Edits to an antibody Fv against a PPPDE domain-containing protein

The target was a PPPDE domain-containing protein from Orbiliaceae: MTSSISLIIYNGGLFKDHWSLFIPTIGEDIGYRLHATGDLRTGFEFELIERYDLENTNRRHTKQFLSEITDVDRVIQVARQTPTPGPSLRSTSYDGPKVRLYQQRNCQDWVIDVLEALESEELVQAGTRSQVKTQS

The starting antibody Fv, numbered sequentially along each chain, was: VH: QVQLVQSGAEVKKPGASVKVSCKASGYTSTDNSVNWMRQAPGQGLEWMGWINSDEDQTKYADKFQGRVTFTLDTSISTAYMELSRLRSDDTAVYYCARPGGLFIPFGYWGQGTLVTVSS VL: DVVMTQSPLSLPVTLGQPASISCRSSQSVVNNLGFNLLHWYLQKPGQSPQLLIYKASDRFSGVPDRFSGSGSGTDFTLKISRVEAEDVGVYYCMQGNKLPDTFGQGTKLEIK

This is the structural model for those sequences.
């Protein structure tokens, strides 16, 4: 039995777009949503929502097909095991390592890391990671 | 250990509203969805709908559409179900439930809240 | 809506004997991934329902191995290899493949 994994892009307005991965489980529009949630100040954490409904959201988004998949359990396990970005934005009033702007990682970078890991385990089609490029 | 603790029993008159709370503790799953079920006296279980933590996305069973509202307050790990324009046939025990893991629906249940609607 | 039909509705069993409960759905409960989204719950007297079996055959954490589930598509069975006093209660099947989620009518298991 085959399913799919898609990129869901939520319009960020004045900020970078938020990205999530979507795996349909019931029809085409209800399924797993996987993302790194948080911000640069607090860092990001993995979140999975089991019965997310793409047709029942008020958020403007686009859906981009990425690959067919067959081992959904392993795909989700790889995503869960993929490190999320830690905090990278610091107050100017306290000492600490400064992270340069181009070194700051967000939810889009996490998606790229997941896709690279999935491709390396042949859980997605070759070339899947290269379909996607983060916003700079 | 996971516990879902619901608010206490309520007695209401027809036409009133009721709001039931469901607080989670020890729940570490990344899926913060909450489902609501009810069970009339001597009857089986009935699904009322769900809410998830992203955007407070809701789905209501058709028979409750327009009368029920689910909300979440993730800062205190508490979900709410409000049912309005109560009727005597809304007398039931109301349950919240959360996923038990991947493909494990309704793995954890609250203790139930009896709502009695009588004139 | 998907109609879930259980049989029997009442199941008196001698302690230590096996028990079997049937659940039939009006539509296939197989999802996009090939999983049977059919689940079994036990509601003991005075308690909330508790999950026993998910995806037709997988035991939830802490559930004794005397409970087993089988079946696919539309026809499912819950078996208890040796009934114990603590197994008394009402058993429900539930499907999660089409909204609304729907439960069977329940099977009341009693020790005779």
């Amino acid at each position: 039995m085959t399913s799919s994994i898609s990129l869901i892009i939520y319009n960020g307005g004045l900020f970078k777009d938020h990205w999530s991965l979507f795996i349909p489980t019931i029809g085409e529009d209800i399924g797993y949503r996987l993302h790194a949630t948080g911000d640069l100040r607090t860092g990001f954490e993995f979140e999975l929502i089991e019965r997310y409904d793409l047709e029942n959201t008020n958020r403007r988004h686009t859906k981009q097909f990425l690959s067919e998949i067959t081992d959904v359990d392993r795909v989700i396990q790889v995503a869960r095991q993929t490190p999320t970005p830690g905090p990278s934005l610091r107050s100017t009033s306290y000492d600490g390592p400064k992270v340069r702007l181009y070194q700051q990682r967000n939810c889009q970078d996490w998606v790229i890391d997941v896709l690279e890991a999935l491709e390396s385990e042949e859980l997605v089609q070759a070339g899947t990671r290269s379909q996607v490029k983060t916003q700079s | 250990q996971v516990q879902l603790v619901q608010s206490g029993a309520e007695v209401k008159k027809p036409g009133a509203s009721v709001k039931v709370s469901c607080k989670a503790s020890g729940y570490t799953s990344t899926d913060n969805s909450v489902n609501w079920m009810r069970q009339a006296p001597g009857q089986g279980l009935e699904w009322m709908g769900w809410i998830n933590s992203d955007e407070d996305q809701t789905k209501y069973a058709d028979k409750f559409q327009g009368r029920v509202t689910f909300t979440l307050d993730t800062s205190i790990s508490t979900a709410y179900m409000e049912l309005s324009r109560l009727r005597s046939d809304d007398t039931a025990v109301y349950y919240c439930a959360r996923p038990g893991g991947l493909f494990i629906p309704f793995g954890y249940w609250g203790q139930g809240t009896l709502v009695t609607v009588s004139s | 809506d998907v109609v879930m039909t259980q049989s029997p509705l009442s199941l008196p069993v001698t302690l230590g004997q096996p028990a079997s409960i049937s659940c039939r759905s009006s539509q296939s409960v197989v999802n996009n991934l090939g999983f049977n989204l059919l689940h079994w719950y036990l509601q003991k007297p005075g308690q909330s329902p508790q999950l026993l079996i998910y995806k037709a055959s997988d035991r939830f954490s802490g559930v004794p191995d005397r409970f087993s589930g089988s079946g696919s598509g539309t026809d499912f069975t819950l078996k208890i290899s040796r009934v114990e006093a603590e197994d008394v209660g009402v058993y429900y099947c539930m499907q999660g493949n089409k909204l609304p989620d729907t439960f069977g009518q329940g099977t009341k298991l009693e020790i005779k």

All structures and binding changes described here were predicted by computation, and none was observed in an experiment.

The first mutant combined heavy-chain Q57->R with light-chain L33->V, and its predicted binding strength seemed level with the starting design, which remained the running best. In CDR-H2, Q57 had lain against target Y52, D53 and N56. Arginine gave up D53, kept a hydrogen bond to the N56 backbone and added others to target Y52 and T57, perhaps an even trade. The smaller valine in CDR-L1 still reached target V72 but lost S3.

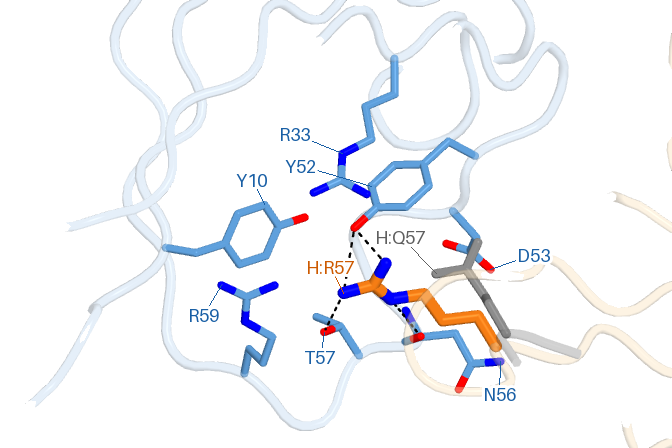
Heavy-chain Q57->R, with the old side chain gray, the new one orange, and target residues including Y52, N56 and T57 blue. Here and below, any dashes link polar atoms that lie close in one sampled model; the description keeps to bonds found in a majority of the models.

Against the running best, heavy-chain T30->F with light-chain N32->A was predicted to be weaker. T30, in CDR-H1, had rested on target strand residues F46 and E47 and hydrogen-bonded to the L48 backbone, while N32 had bonded to the backbone of target G27. Neither replacement side chain can make such bonds, but the mutant could not be placed reliably on the target, so its contacts were unknown.

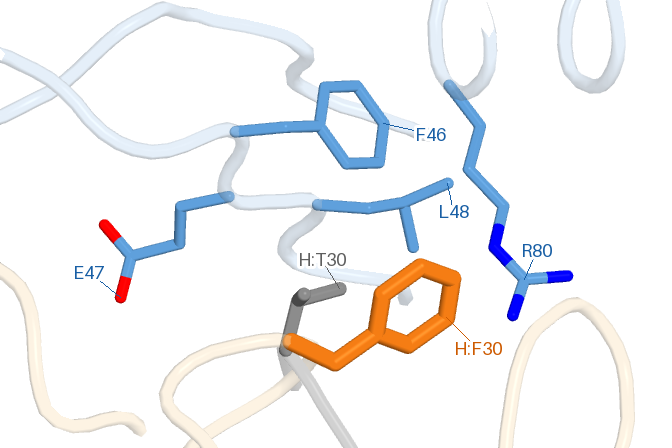
Heavy-chain T30->F beside target F46, E47, L48 and R80.

When introduced together, heavy-chain N52->V and I104->P improved predicted binding, and both were carried forward. Valine lay against target I49 as asparagine had, and proline gave up a marginal contact between CDR-H3 and target E50. Nearby, heavy-chain D54 gained a hydrogen bond to target H35, and heavy-chain E55 a salt bridge to target R33. Proline may have steadied its loop, but neither edit's own contacts explained the gain.

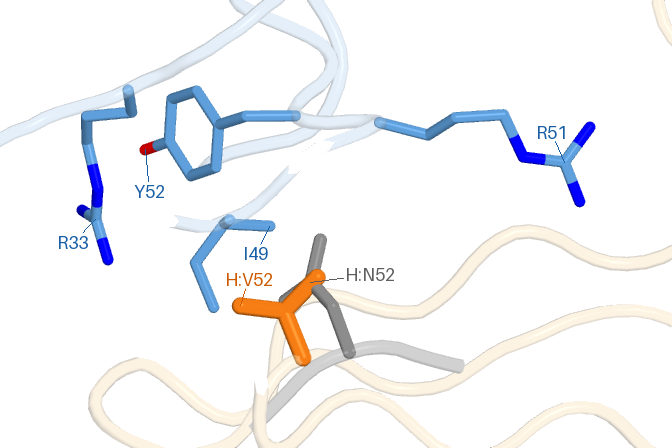
Heavy-chain N52->V near target R33, I49, R51 and Y52.

With heavy-chain T30->R and T58->D, the modelled association deteriorated sharply. Arginine lost the threonine's hold on target F46, E47 and L48, only brushing T37, G38 and E45, and neighbouring heavy-chain D31 lost its backbone pairing with target L48. In CDR-H2, position 58 lost its backbone hydrogen bond to target N56. A long, positive side chain may have lifted CDR-H1 off the strand, though either edit could have contributed.

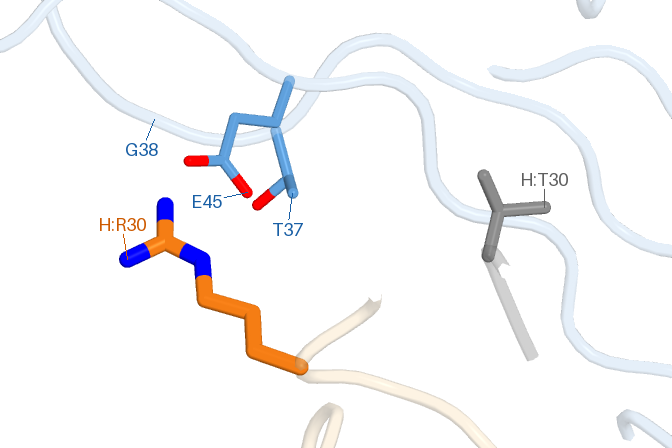
Heavy-chain T30->R near target T37, G38 and E45, with the old binder overlaid on the new pose.

One would expect the mutant with heavy-chain S29->Y and T30->D to bind more tightly, and it became the running best. Serine had made no lasting contact, whereas tyrosine reached target L48 and E50 and hydrogen-bonded to the latter. Aspartate, short like threonine, preserved the contact with target F46 and the backbone bond to L48, while adding a salt bridge to R80 on a target helix. Either addition could have supplied the gain.

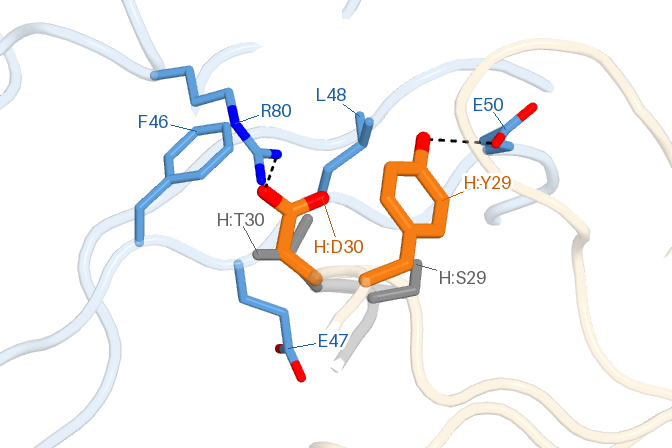
Heavy-chain S29->Y and T30->D with target F46, L48, E50 and R80.

The computed verdict on heavy-chain D30->N with D54->R was strongly destabilizing for binding. Neutral asparagine reduced the salt bridge with target R80 to a hydrogen bond. In CDR-H2, arginine lost the bridge that D54 had made to target R33 and only grazed T37 and E47. Removing the acidic partners of both target arginines probably accounted for the large drop.

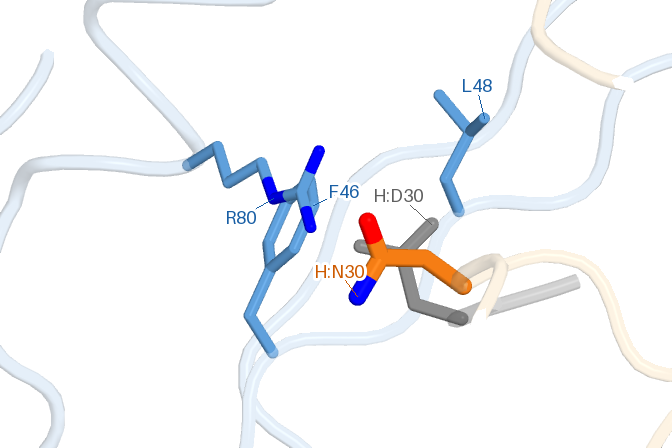
Heavy-chain D30->N beside target F46, L48 and R80.

Predicted binding strength for heavy-chain S53->Y with Q57->N seemed level with the running best, which stayed in place. Tyrosine lost the serine's hydrogen bond to target E47. The shorter amide at position 57 retained target Y52 and the D53 backbone but lost N56, and heavy-chain E55 lost its salt bridge to target R59. The contacts did not explain why these losses cost so little.

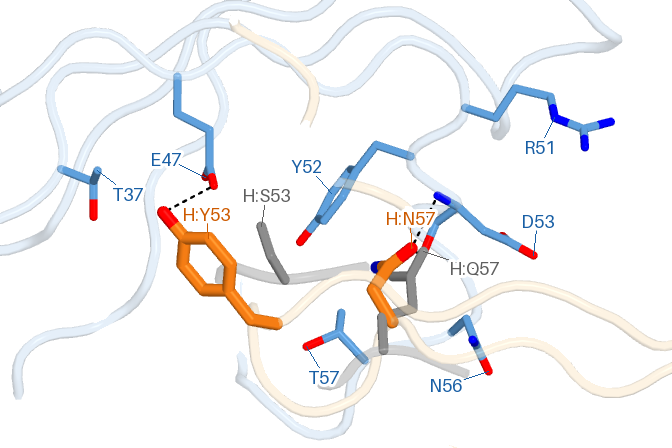
Heavy-chain S53->Y and Q57->N with target E47, Y52, D53 and N56.

Compared with the running best, heavy-chain V52->N with F103->G was predicted to be stronger, and both edits were kept. The restored asparagine still lay against target I49 and now hydrogen-bonded to the R51 backbone. Glycine gave up the ring's contact with target D73 but kept the backbone bond to E50, which needs no side chain. Since position 52 had now changed in both directions within improved mutants, neither of its residues could be called the better one.

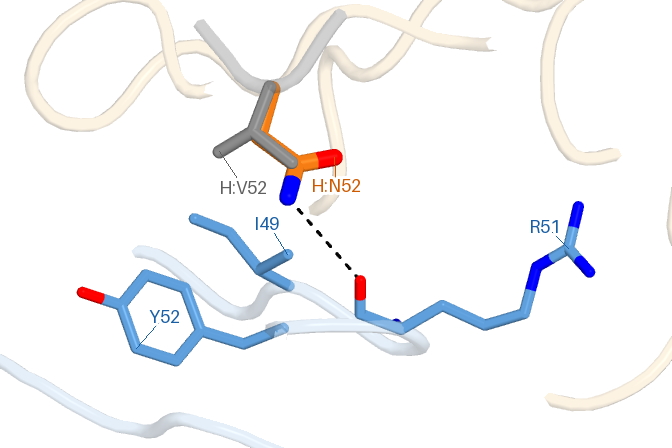
Heavy-chain V52->N beside target I49, R51 and Y52.

Introducing light-chain N31->H and N97->Y impaired predicted binding. The asparagines, in CDR-L1 and CDR-L3, had only skimmed target T25 and I26, respectively. Histidine settled against T25 and bonded to the backbone of target P24, while tyrosine stayed marginal. However, heavy-chain N35 and S53 lost their respective hydrogen bonds to target R51 and E47, suggesting that the new light-chain contacts came at the heavy chain's expense.

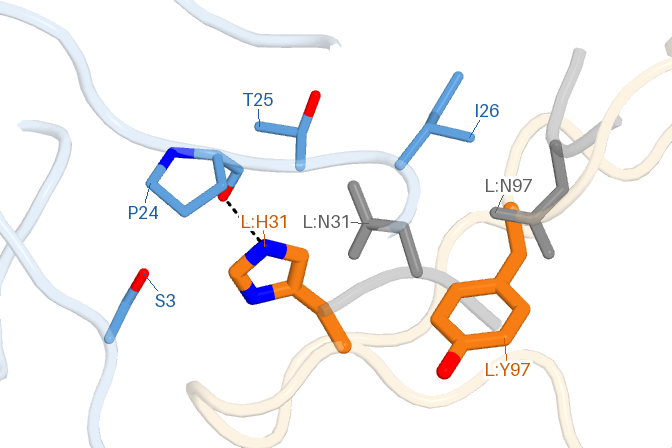
Light-chain N31->H and N97->Y near target P24, T25 and I26.

With heavy-chain D31->G and light-chain N97->T, the modelled association seemed to deteriorate. Although D31 had sat near the like charge of target E50, it had bonded to that residue's backbone and rested on L48 and I49. Glycine kept only a faint touch on target L48, and heavy-chain Y29 also slipped off that residue. Threonine remained peripheral at target I26, so the CDR-H1 losses were the likelier cause.

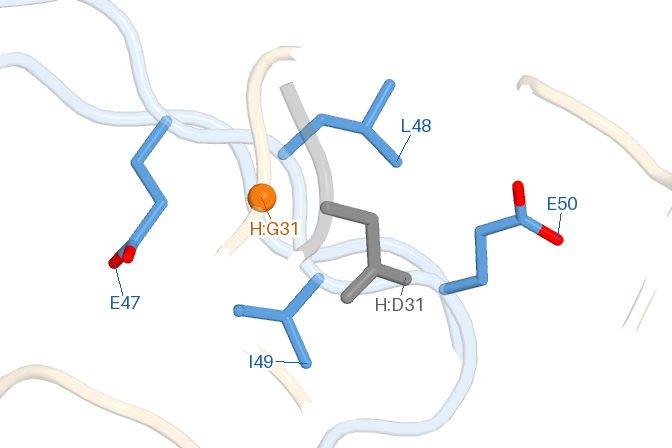
Heavy-chain D31->G beside target L48, I49 and E50.

The mutant with heavy-chain E55->D and light-chain N31->I would be expected to bind more weakly than the running best. Aspartate kept the hydrogen bond to target T57 and the contact with R59, but lost the salt bridge to that arginine. Isoleucine made closer contact with target T25. Because aspartate is one carbon shorter than glutamate, reach may have mattered at position 55 as well as charge.

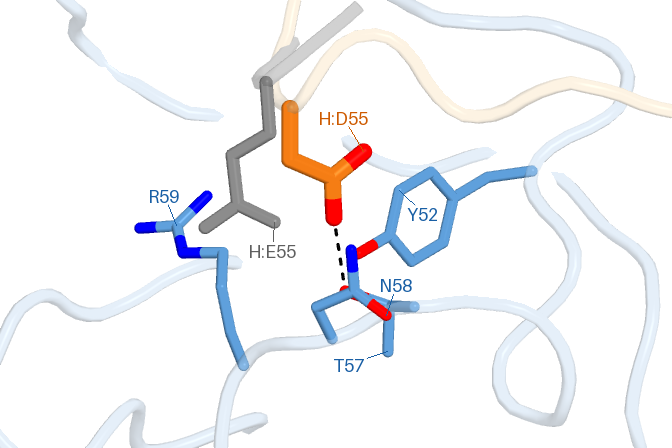
Heavy-chain E55->D near target Y52, T57 and R59.

For heavy-chain E55->Q with G101->Y, the prediction was a large destabilization of binding. Glutamine held no stable contact, losing both target T57 and R59. In CDR-H3, tyrosine reached target R80 where glycine had only brushed E50, but adjacent heavy-chain L102 stopped packing against target Y32 and E50. The missing charge and a loop disturbed by added bulk may both have contributed.

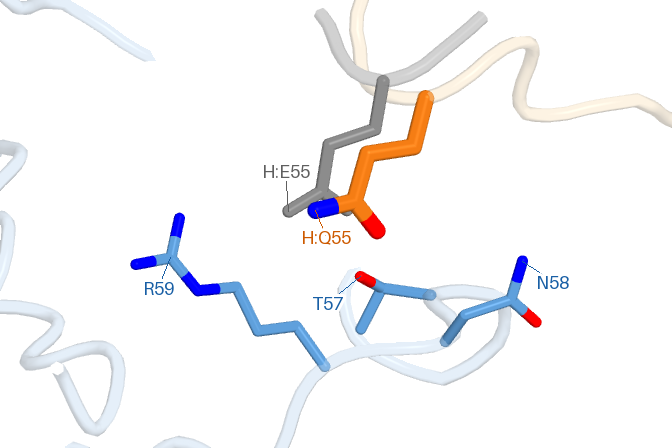
Heavy-chain E55->Q with target T57, N58 and R59.

Predicted binding strength for heavy-chain E55->Q with light-chain L33->H seemed lower than for the running best. Glutamine lay against target R59 this time, without the salt bridge or the bond to T57. Histidine kept target T25 and V72, exchanged Y32 for S3 and bonded to the P24 backbone. Every mutant that replaced E55 had lost the bridge and fared worse, which pointed to glutamate, although each carried a second edit.

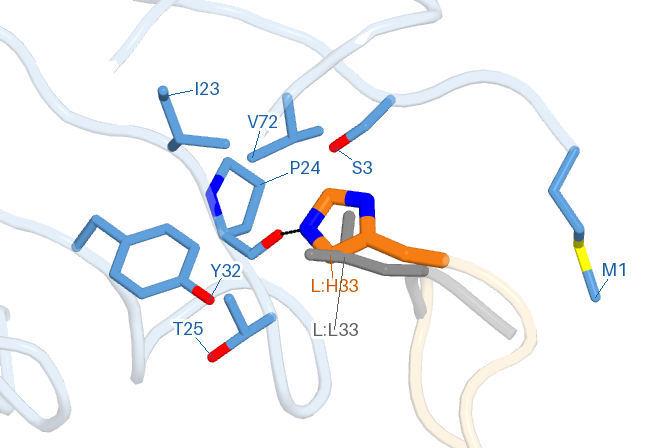
Light-chain L33->H among target S3, P24, T25, Y32 and V72.

Set against the running best, heavy-chain W50->E with light-chain D101->E was computed to be about equivalent and was not kept. Tryptophan had lain against target R51 and aspartate had formed a salt bridge with it, but neither glutamate made a stable contact. New hydrogen bonds from heavy-chain D56 to target N56 and T57 may have compensated.

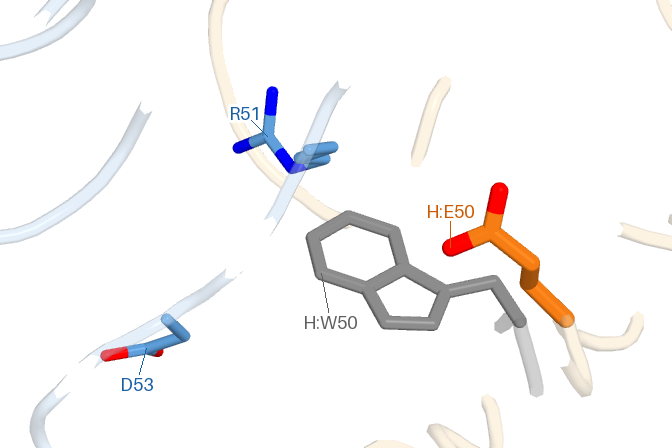
Heavy-chain W50->E near target R51 and D53.

When placed in the running best, heavy-chain W50->D and S53->I impaired predicted binding. Aspartate replaced the ring's packing against target R51 with a salt bridge, while isoleucine, lacking a hydroxyl, lost the hydrogen bond to target E47. Heavy-chain K59 also lost its bridge to target D53. The new charge pair apparently could not offset these scattered losses.

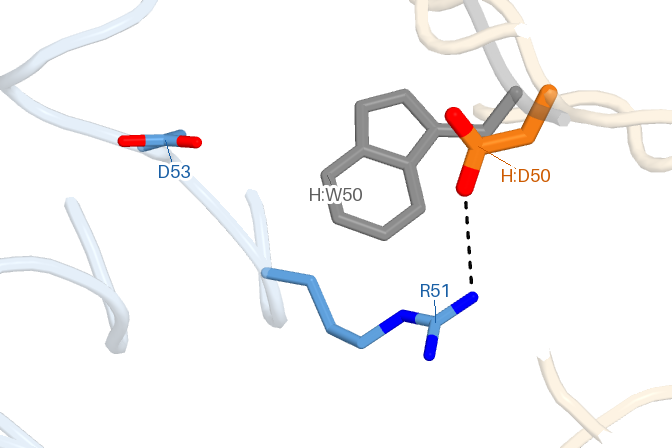
Heavy-chain W50->D near target R51 and D53.

With heavy-chain D54->E and light-chain N32->T, the modelled association seemed to hold, and the running best was unchanged. The longer acid kept the bridge to target R33, added one to R59 and touched I49 and Y52, though it remained near the negative E47. Threonine preserved hydrogen bonds to the backbone of target T25 and G27. The similar chemistry appeared to be tolerated, but the extra contacts brought no clear benefit.

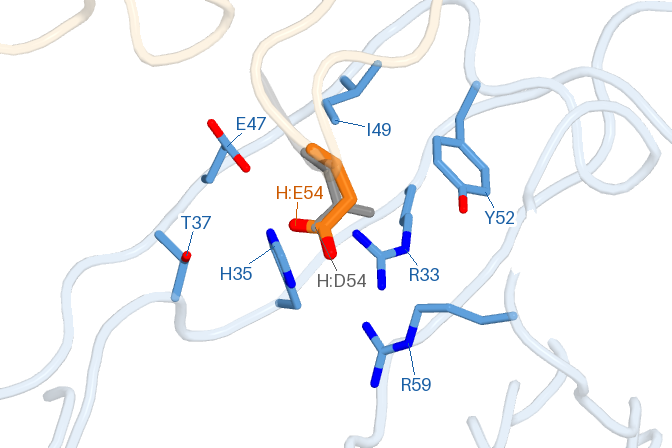
Heavy-chain D54->E among target R33, E47, I49, Y52 and R59.

One would expect the mutant with heavy-chain D30->T and G103->Y to bind about as tightly as the running best, and it was not adopted. Threonine lost target F46 and the R80 salt bridge but bonded to the L48 backbone. Tyrosine kept the backbone bond to target E50, lay against Y32 and D73, and hydrogen-bonded to D73. Gains in CDR-H3 may have balanced losses in CDR-H1.

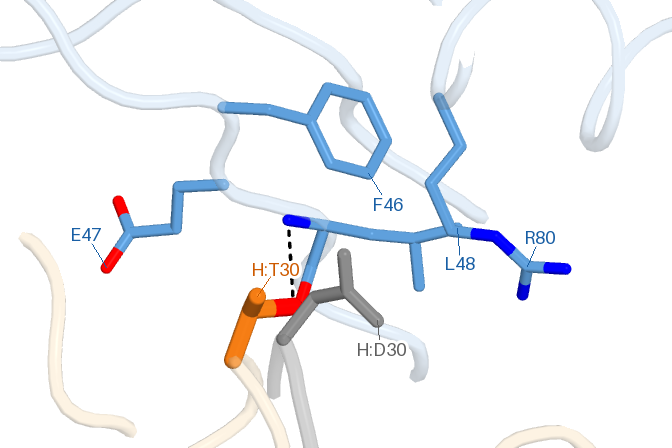
Heavy-chain D30->T beside target F46, E47, L48 and R80.

The best design overall carried heavy-chain S29->Y, T30->D, F103->G and I104->P, and was predicted to bind far better than the start: VH: QVQLVQSGAEVKKPGASVKVSCKASGYTYDDNSVNWMRQAPGQGLEWMGWINSDEDQTKYADKFQGRVTFTLDTSISTAYMELSRLRSDDTAVYYCARPGGLGPPFGYWGQGTLVTVSS VL: DVVMTQSPLSLPVTLGQPASISCRSSQSVVNNLGFNLLHWYLQKPGQSPQLLIYKASDRFSGVPDRFSGSGSGTDFTLKISRVEAEDVGVYYCMQGNKLPDTFGQGTKLEIK

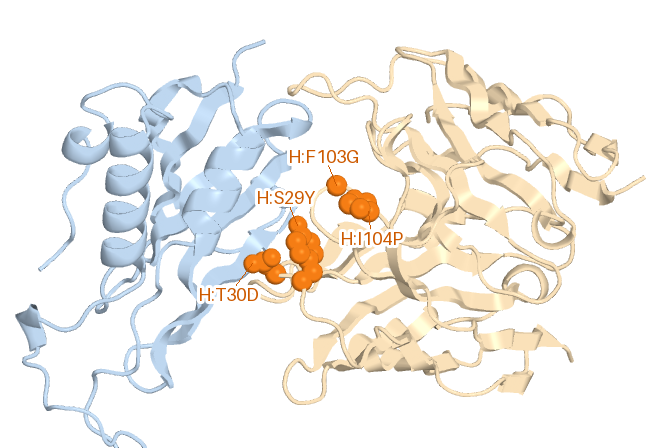
The final complex, with the target pale blue, the binder pale orange and the side chains that differ from the start as orange spheres.

Taken together, the predictions favored a binder whose CDR-H1 followed the target from F46 to E50. Heavy-chain position 29 suited a tyrosine reaching target L48 and E50, position 30 a short polar residue such as aspartate facing target R80, and position 31 an aspartate bonded to the target backbone. In CDR-H2, they favored acids opposite the target's arginines: aspartate or glutamate at heavy-chain 54 for R33, and glutamate at 55 for R59. In CDR-H3, the best design placed L102 against target Y32 and I76, followed by a backbone bond from position 103 to target E50 and a proline at 104. On the light chain, a small polar residue at 32 suited the target backbone around T25 and G27, with an aliphatic residue at 33 against target V72.

The predictions went against mutants with bulky residues at heavy-chain 30 or 101, glycine at 31, a positive charge at 54, or a shortened or neutral side chain at 55, and against those replacing light-chain N31. Heavy-chain 57 and 103 appeared more permissive. Because edits came in pairs, each of these preferences is an inference, but overall the predictions favored preserving the heavy chain's hold on the target strand and on R33 and R59 over adding contacts at the edges.